Side-chain swaps in a minibinder against a polyketide cyclase

The target was a Micromonosporaceae protein of the polyketide cyclase / dehydrase and lipid transport family, possibly a single domain of it.

Target sequence: MTRTVEGIRIFRGPQGVPEGALRRFVGTTDRESQAALDRCKDLLIAVTHWVPPRGAASAGVEGWKARTPEWFVRACAPDVFPARAEASRADDGQPWAFADWIRWFDQSSGLQRSWRWWDGGITGDADFWIEVEVFEAPAVGALTWMMRAAGARSVAEAARPGRSAGVSRSGPGSGR

Starting binder: MSREEVQRALFSFLAEHSKPVFERNYDRLLALSKDQQAYLHYILKREWNRTAGESFEARQARVDHFVIAFLDENVP

Predicted complex (target, then binder):
């Protein structure tokens, strides 16, 4: 799947048929659910559609920061150089350094995300949710950090409502 | 929006901000799907607005580069 397919999902909603399992993550906010979701969308589009200048192998951390929404860069922990943290980042509730987080989007890093955006929405003014396709044993720490940086006070995986919705669709006496 | 409306919006933007690249790549731009055209226009507007403090020439060069990279990724 190309970066464009994920970008279109963020921009227009789900595209195609999922190739991985769908997982839902819910962020709880202080009555700013839509703004937090919009921040996540804005951030992901900014980092997935950046193209390094011709002849550059990588923009470097400062080049990435210059193209990333400032609110996210400010939320991140201070960078530690020159160490390149190897990638299995469990969600421990702590802010990520920007240099560690951006590796999941920098094609030169050798890392590939095990999750791709599928859909997002809100539930009232407090909660927003992001659904992702996941592959194999997913490492979702970069996703959950993004959600917290965008305004979620807590992030938790939740059941997807699809099986409940399917039950209500066609049973005897269900709505026609 | 219709395919025609989406395409007109993208092509008007490109004619104004990236005319030589637009003309050289016209057939590749036509080959994009409706959703690809709408998305390309959206991300180009984001980049143009983000770079408002740069020189006009630098901003055009960024649009040119982005369009070429986008087409290379999405048109076989």
């Amino acid at each position: 799947m190309t970066r464009t397919v994920e970008g279109i999902r963020i921009f227009r909603g789900p595209q195609g048929v999922p190739e991985g399992a769908l997982r839902r993550f819910v962020g709880t906010t202080d009555r700013e659910s839509q703004a937090a979701l919009d921040r996540c969308k804005d951030l992901l589009i900014a980092v997935t559609h950046w193209v390094p200048p011709r002849g550059a192998a990588s923009a470097g951390v400062e080049g990435w920061k210059a193209r990333t929404p400032e609110w996210f860069v400010r939320a991140c922990a201070p960078d530690v150089f020159p160490a390149r943290a190897e990638a299995s980042r469990a969600d421990d509730g702590q802010p990520w350094a920007f240099a560690d987080w951006i590796r999941w989007f920098d094609q030169s890093s050798g890392l590939q995300r095990s999750w791709r955006w599928w859909d997002g929405g809100i539930t009232g003014d407090a909660d927003f949710w992001i659904e992702v396709e996941v592959f194999e044993a997913p490492a979702v720490g970069a996703l959950t950090w993004m959600m917290r940086a965008a305004g979620a006070r807590s992030v938790a995986e939740a059941a997807r409502p699809g099986r409940s919705a399917g039950v209500s669709r066609s049973g005897p006496g269900s709505g026609r | 929006m219709s395919r025609e409306e989406v395409q007109r919006a993208l092509f008007s933007f490109l004619a104004e901000h990236s005319k030589p690249v637009f003309e050289r790549n016209y057939d590749r731009l036509l080959a994009l799907s409706k959703d690809q055209q709408a998305y390309l226009h959206y991300i180009l507007k984001r980049e143009w607005n983000r770079t408002a403090g740069e020189s006009f020439e630098a901003r055009q060069a960024r649009v040119d580069h982005f369009v070429i990279a986008f087409l290379d990724e999405n048109v076989p």

Every structure and effect on binding described here was predicted by computer, and none was measured.

1. Y42W + R46E changed the binder's third helix, where Tyr42 rested on target Phe11 and Ile45, and Arg46 touched Ile45 and formed a salt bridge with target Asp42. The predicted effect was strongly negative. No reliable bound arrangement emerged. Glutamate may have repelled Asp42, or tryptophan may have been too bulky.

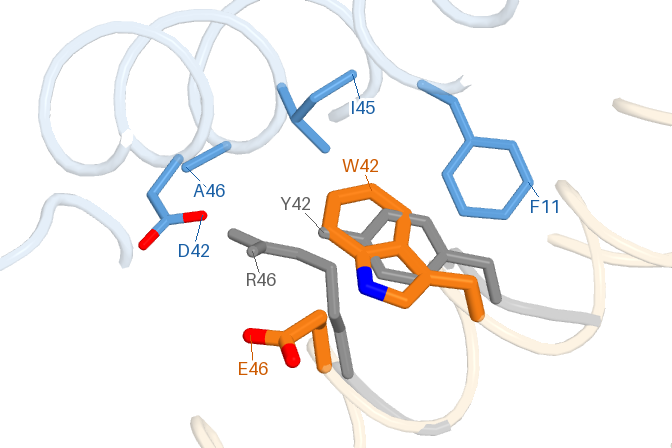
Y42W + R46E beside target Phe11, Asp42, Ile45 and Ala46, with old side chains gray, new ones orange and target residues blue. Each close-up shows one of several predicted models, with close polar atoms joined by dashes; the text counts only contacts that most of the models share.

2. F66V + A69N altered the fourth helix, where Phe66 lay against target His49 and Val51, and Ala69 against Val51. The predicted effect was positive, and this design became the incumbent, the best so far. Asn69 still touched Val51, while Val66 had no lasting contact. The contacts did not explain the gain or assign it to either swap.

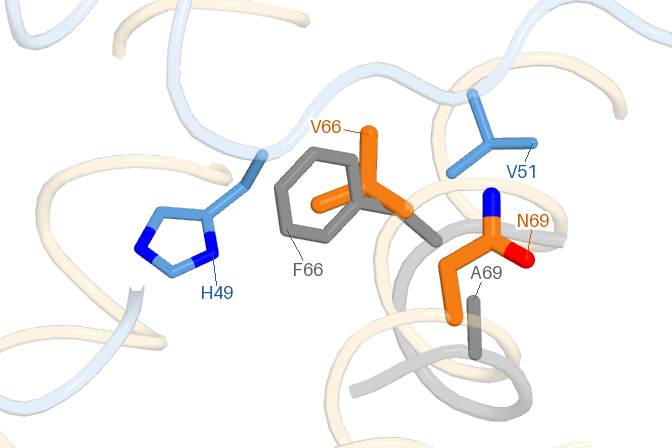
F66V + A69N near target His49 and Val51.

3. R46M + F56R replaced the arginine paired with target Asp42 and a fourth-helix phenylalanine that had no stable target contact. Together they had a negative predicted effect. Met46 kept touching target Ile45 but could not form the salt bridge, and Arg56 stayed off the target. Either the lost pairing or a disturbance within the binder could have been responsible.

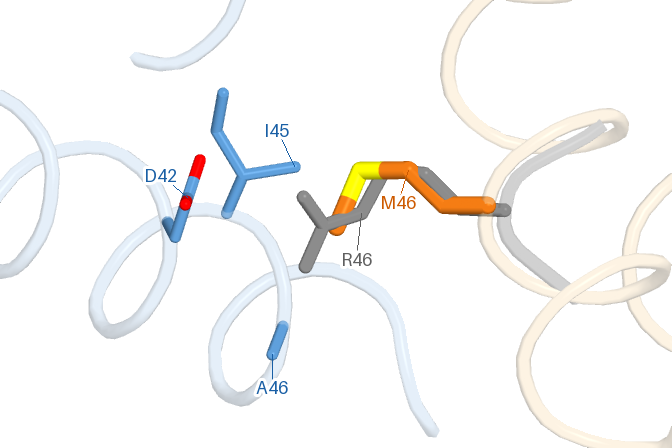
R46M with target Asp42, Ile45 and Ala46.

4. Y42H + E47D shrank the ring lying on target Phe11 and Ile45 and shortened the third-helix acid paired with target Arg67. The predicted effect came out negative. Asp47 retained the salt bridge, but His42 reached only Phe11, and binder Arg46 shifted from target Ile45 to Ala46. Looser packing was a possible cause, though this step could not separate the swaps.

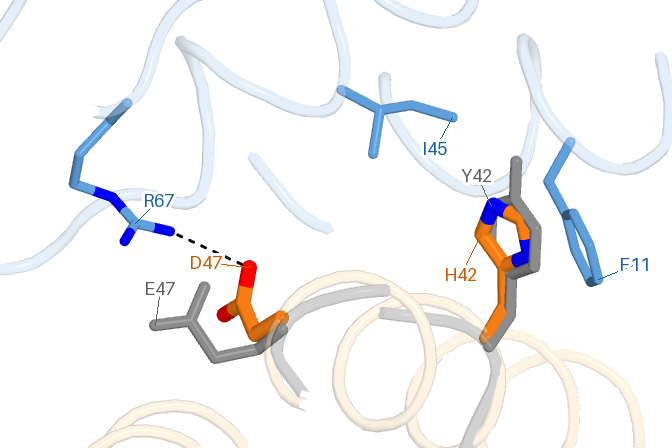
Y42H + E47D with target Phe11, Ile45 and Arg67.

5. Y26R + Y42H replaced a second-helix tyrosine outside the interface and the tyrosine on target Phe11 and Ile45. The predicted effect was neutral, so the incumbent stayed. Arg26 made no lasting contact, and His42 again touched only Phe11. Unless Arg26 compensated, the smaller ring was tolerated, which cast suspicion on E47D in step 4.

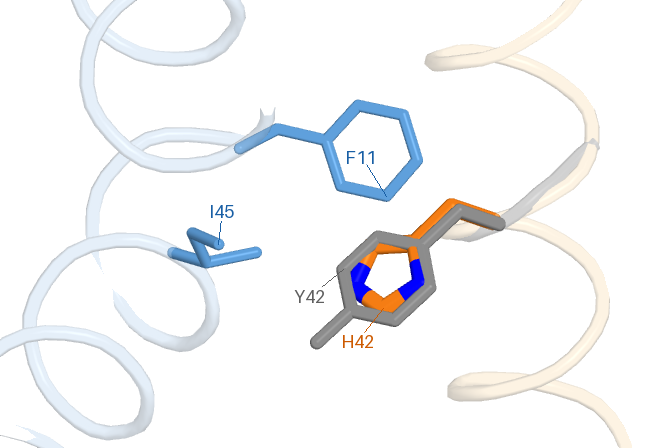
Y42H beside target Phe11 and Ile45.

6. L44A + N69P changed a third-helix leucine that did not engage the target and the asparagine resting on target Val51. For this pair the predicted effect was negative. Pro69 only grazed Val51, and binder Asp35 left target Ile8. Proline lacks the backbone hydrogen that a helix needs and may have distorted the fourth helix, while trimming Leu44 could have loosened the fold.

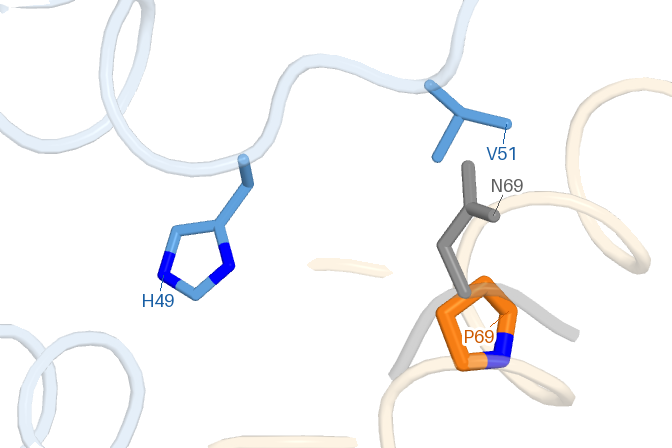
N69P near target His49 and Val51.

7. E47D, alone this time, shortened the binder's salt-bridge partner for target Arg67. A negative predicted effect followed. Asp47 held no stable contact, while binder Arg50 paired with target Asp42 and binder Arg46 again moved off Ile45. The shorter acid may have struggled to reach Arg67, but step 4 had lost ground even with that bridge intact.

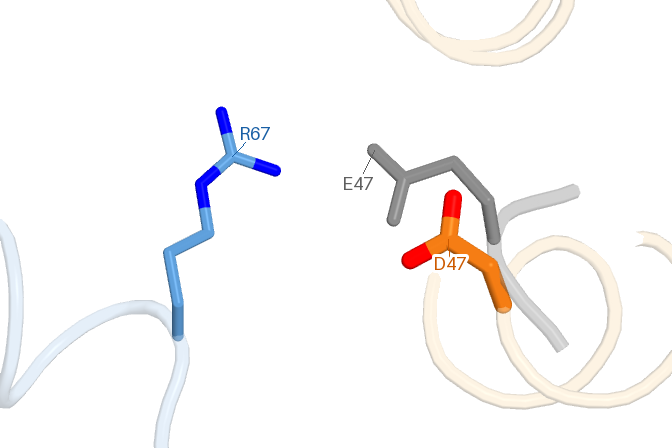
E47D and target Arg67.

8. A38Y put a large ring on the third helix, where alanine had only brushed target Phe11 and Arg12. Its predicted effect was negative. Tyr38 did pack against both residues, so added contact was not enough. The ring may have crowded a spot better suited to a small side chain.

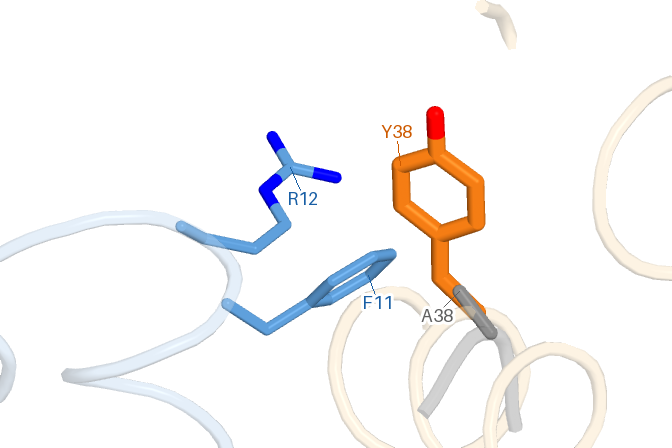
A38Y against target Phe11 and Arg12.

9. L30K placed a charge on the second helix, replacing a leucine with no regular target contact. The predicted effect was negligible, and the swap was not kept. Lys30 also stayed clear of the target, which probably explained the tolerance.

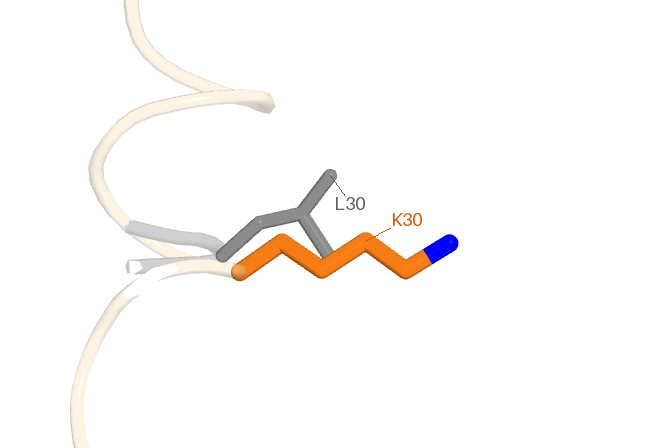
L30K, with no target residue close enough to be drawn.

10. E47D + R62V shortened the acid paired with target Arg67 and replaced a fourth-helix arginine that had no stable contact in the incumbent. Here the predicted effect was positive, and both swaps were carried forward. Asp47 kept the salt bridge and hydrogen-bonded to target His49, which binder Tyr39 released. Val62 lightly touched target Trp50 and Arg67, while binder His65 settled on Trp50 and Val66 on His49. Since E47D alone had hurt, the gain apparently needed R62V. Removing a positive charge near Arg67 may have let this region fit more closely.

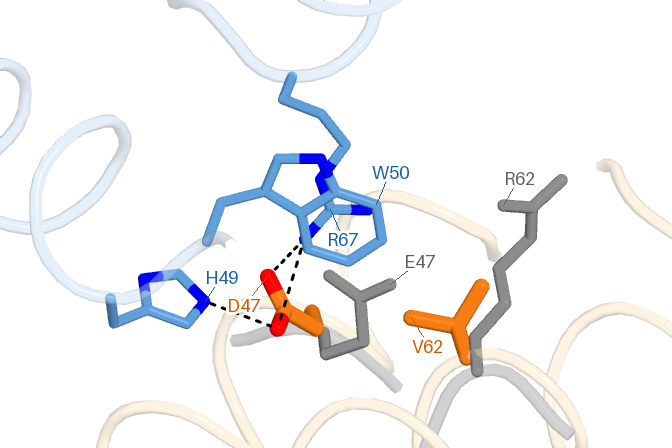
E47D + R62V among target His49, Trp50 and Arg67.

11. V62R + H65N changed the valine skimming target Trp50 and Arg67, along with a histidine that packed on target Trp50 and Pro53 and hydrogen-bonded to the Val51 backbone. The pair's predicted effect was sharply negative. Arg62 sat near the like-charged Arg67, and Asn65 moved to target Arg54 and the Pro52 backbone. Binder Asp47 lost His49, and Val66 lost His49 and Trp50. Repulsion and the missing ring may both have contributed.

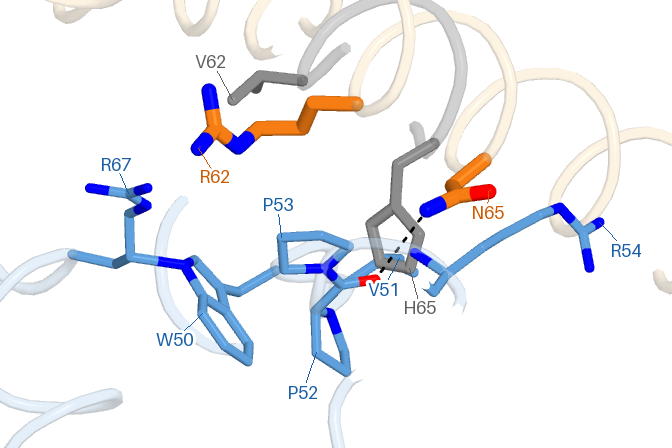
V62R + H65N with target Trp50, Val51, Pro52, Pro53, Arg54 and Arg67.

12. H65I changed only the histidine holding target Trp50, Pro53 and the Val51 backbone. The predicted effect was large and negative. Ile65 touched just Val51, and binder Asp47 and Val66 again slipped off target His49. Histidine offers both a flat packing surface and hydrogen-bonding nitrogens, and this loop seemed to need more than hydrophobic bulk.

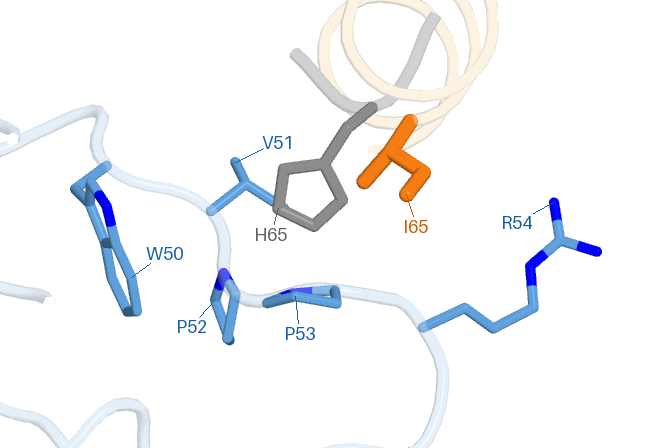
H65I beside the target loop from Trp50 to Arg54.

13. H65Q + V66A replaced the same histidine and the valine lying on target His49 and Trp50. This step had a strongly negative predicted effect. Neither new residue held the target, and binder Asp47 lost both His49 and Arg67. Glutamine's polar group apparently could not stand in for the ring, although the smaller Ala66 may have shared the blame.

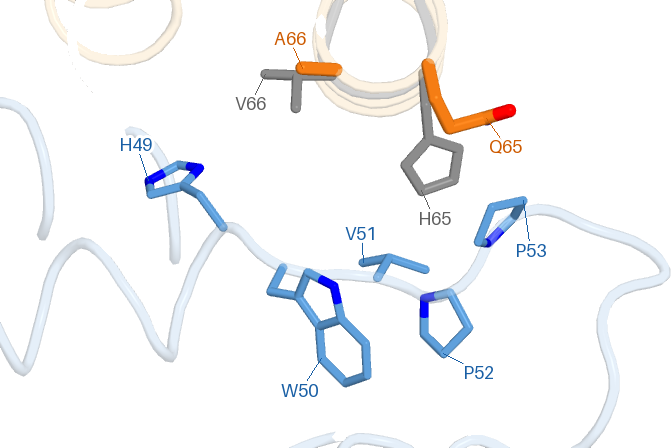
H65Q + V66A beside the target stretch from His49 to Pro53.

14. D35K reversed the charge of a third-helix residue resting on target Ile8. The predicted effect proved heavily negative. Lys35 touched and hydrogen-bonded to target Gln15, but farther away binder Asp47 lost Arg67 and Val66 lost His49. A positive charge near target Arg12 plausibly pushed the binder out of position.

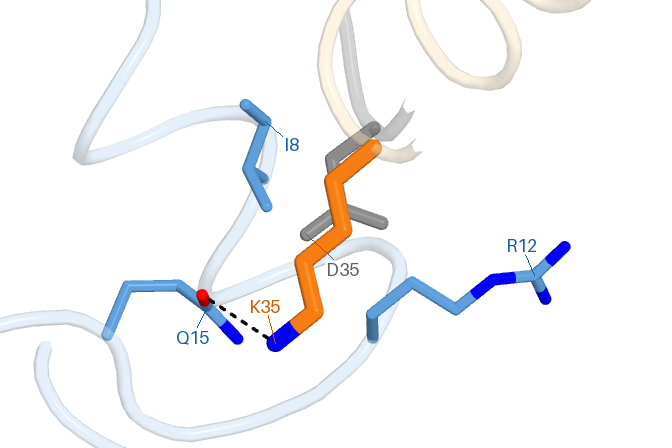
D35K with target Ile8, Arg12 and Gln15.

15. R46M replaced the arginine that now paired with target Asp42 and touched target Ala46. The predicted effect was positive, and the swap was kept. Met46 covered target Ile45 and Ala46, while binder Tyr42 hydrogen-bonded to Asp42. Binder Arg50 also packed against target Arg67, and Val62 against Trp50. Methionine likely suited the nonpolar patch, with tyrosine tending to the acid. The different result in step 3 could have reflected F56R or the earlier residues at positions 47 and 62.

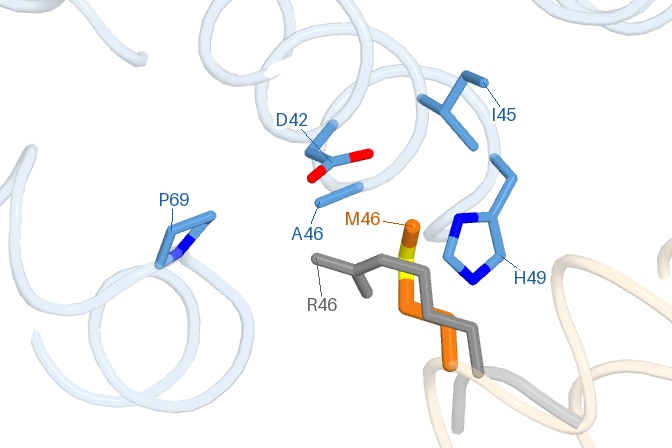
R46M with target Asp42, Ile45, Ala46, His49 and Pro69.

The design from step 15 was the overall best, carrying R46M + E47D + R62V + F66V + A69N. Its interface was modelled with confidence, and the predicted effect relative to the start was strongly positive.

Final binder: MSREEVQRALFSFLAEHSKPVFERNYDRLLALSKDQQAYLHYILKMDWNRTAGESFEARQAVVDHVVINFLDENVP

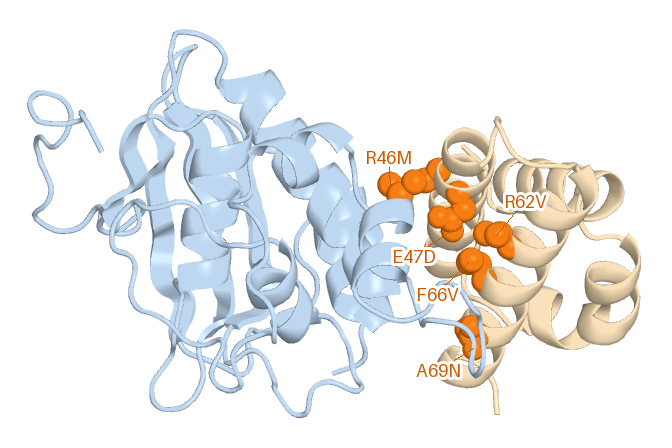
The final complex, with the target pale blue, the binder pale orange and the side chains that differ from the start as orange spheres.

On the third helix, the predictions favored a small residue at position 38, aromatic rings at 39 and 42, and methionine at 46, together covering target Phe11, Ile45 and their neighbours. They also favored acids facing the target's arginines. Asp35 ended up paired with Arg12, and Asp47 with Arg67, although shortening Glu47 paid off only alongside Val62.

On the fourth helix, they favored His65 above all, flanked by valines at 62 and 66, against the target's His49 to Pro53 stretch. Binder Phe70, Glu73 and Asn74 held the target's Thr2 to Thr4 segment but were never varied.

The predictions argued against lysine at 35, tyrosine at 38 and each tested replacement of His65. Arginine at 62, proline at 69 and the Y42W + R46E pair also looked best avoided, though their individual costs were not isolated.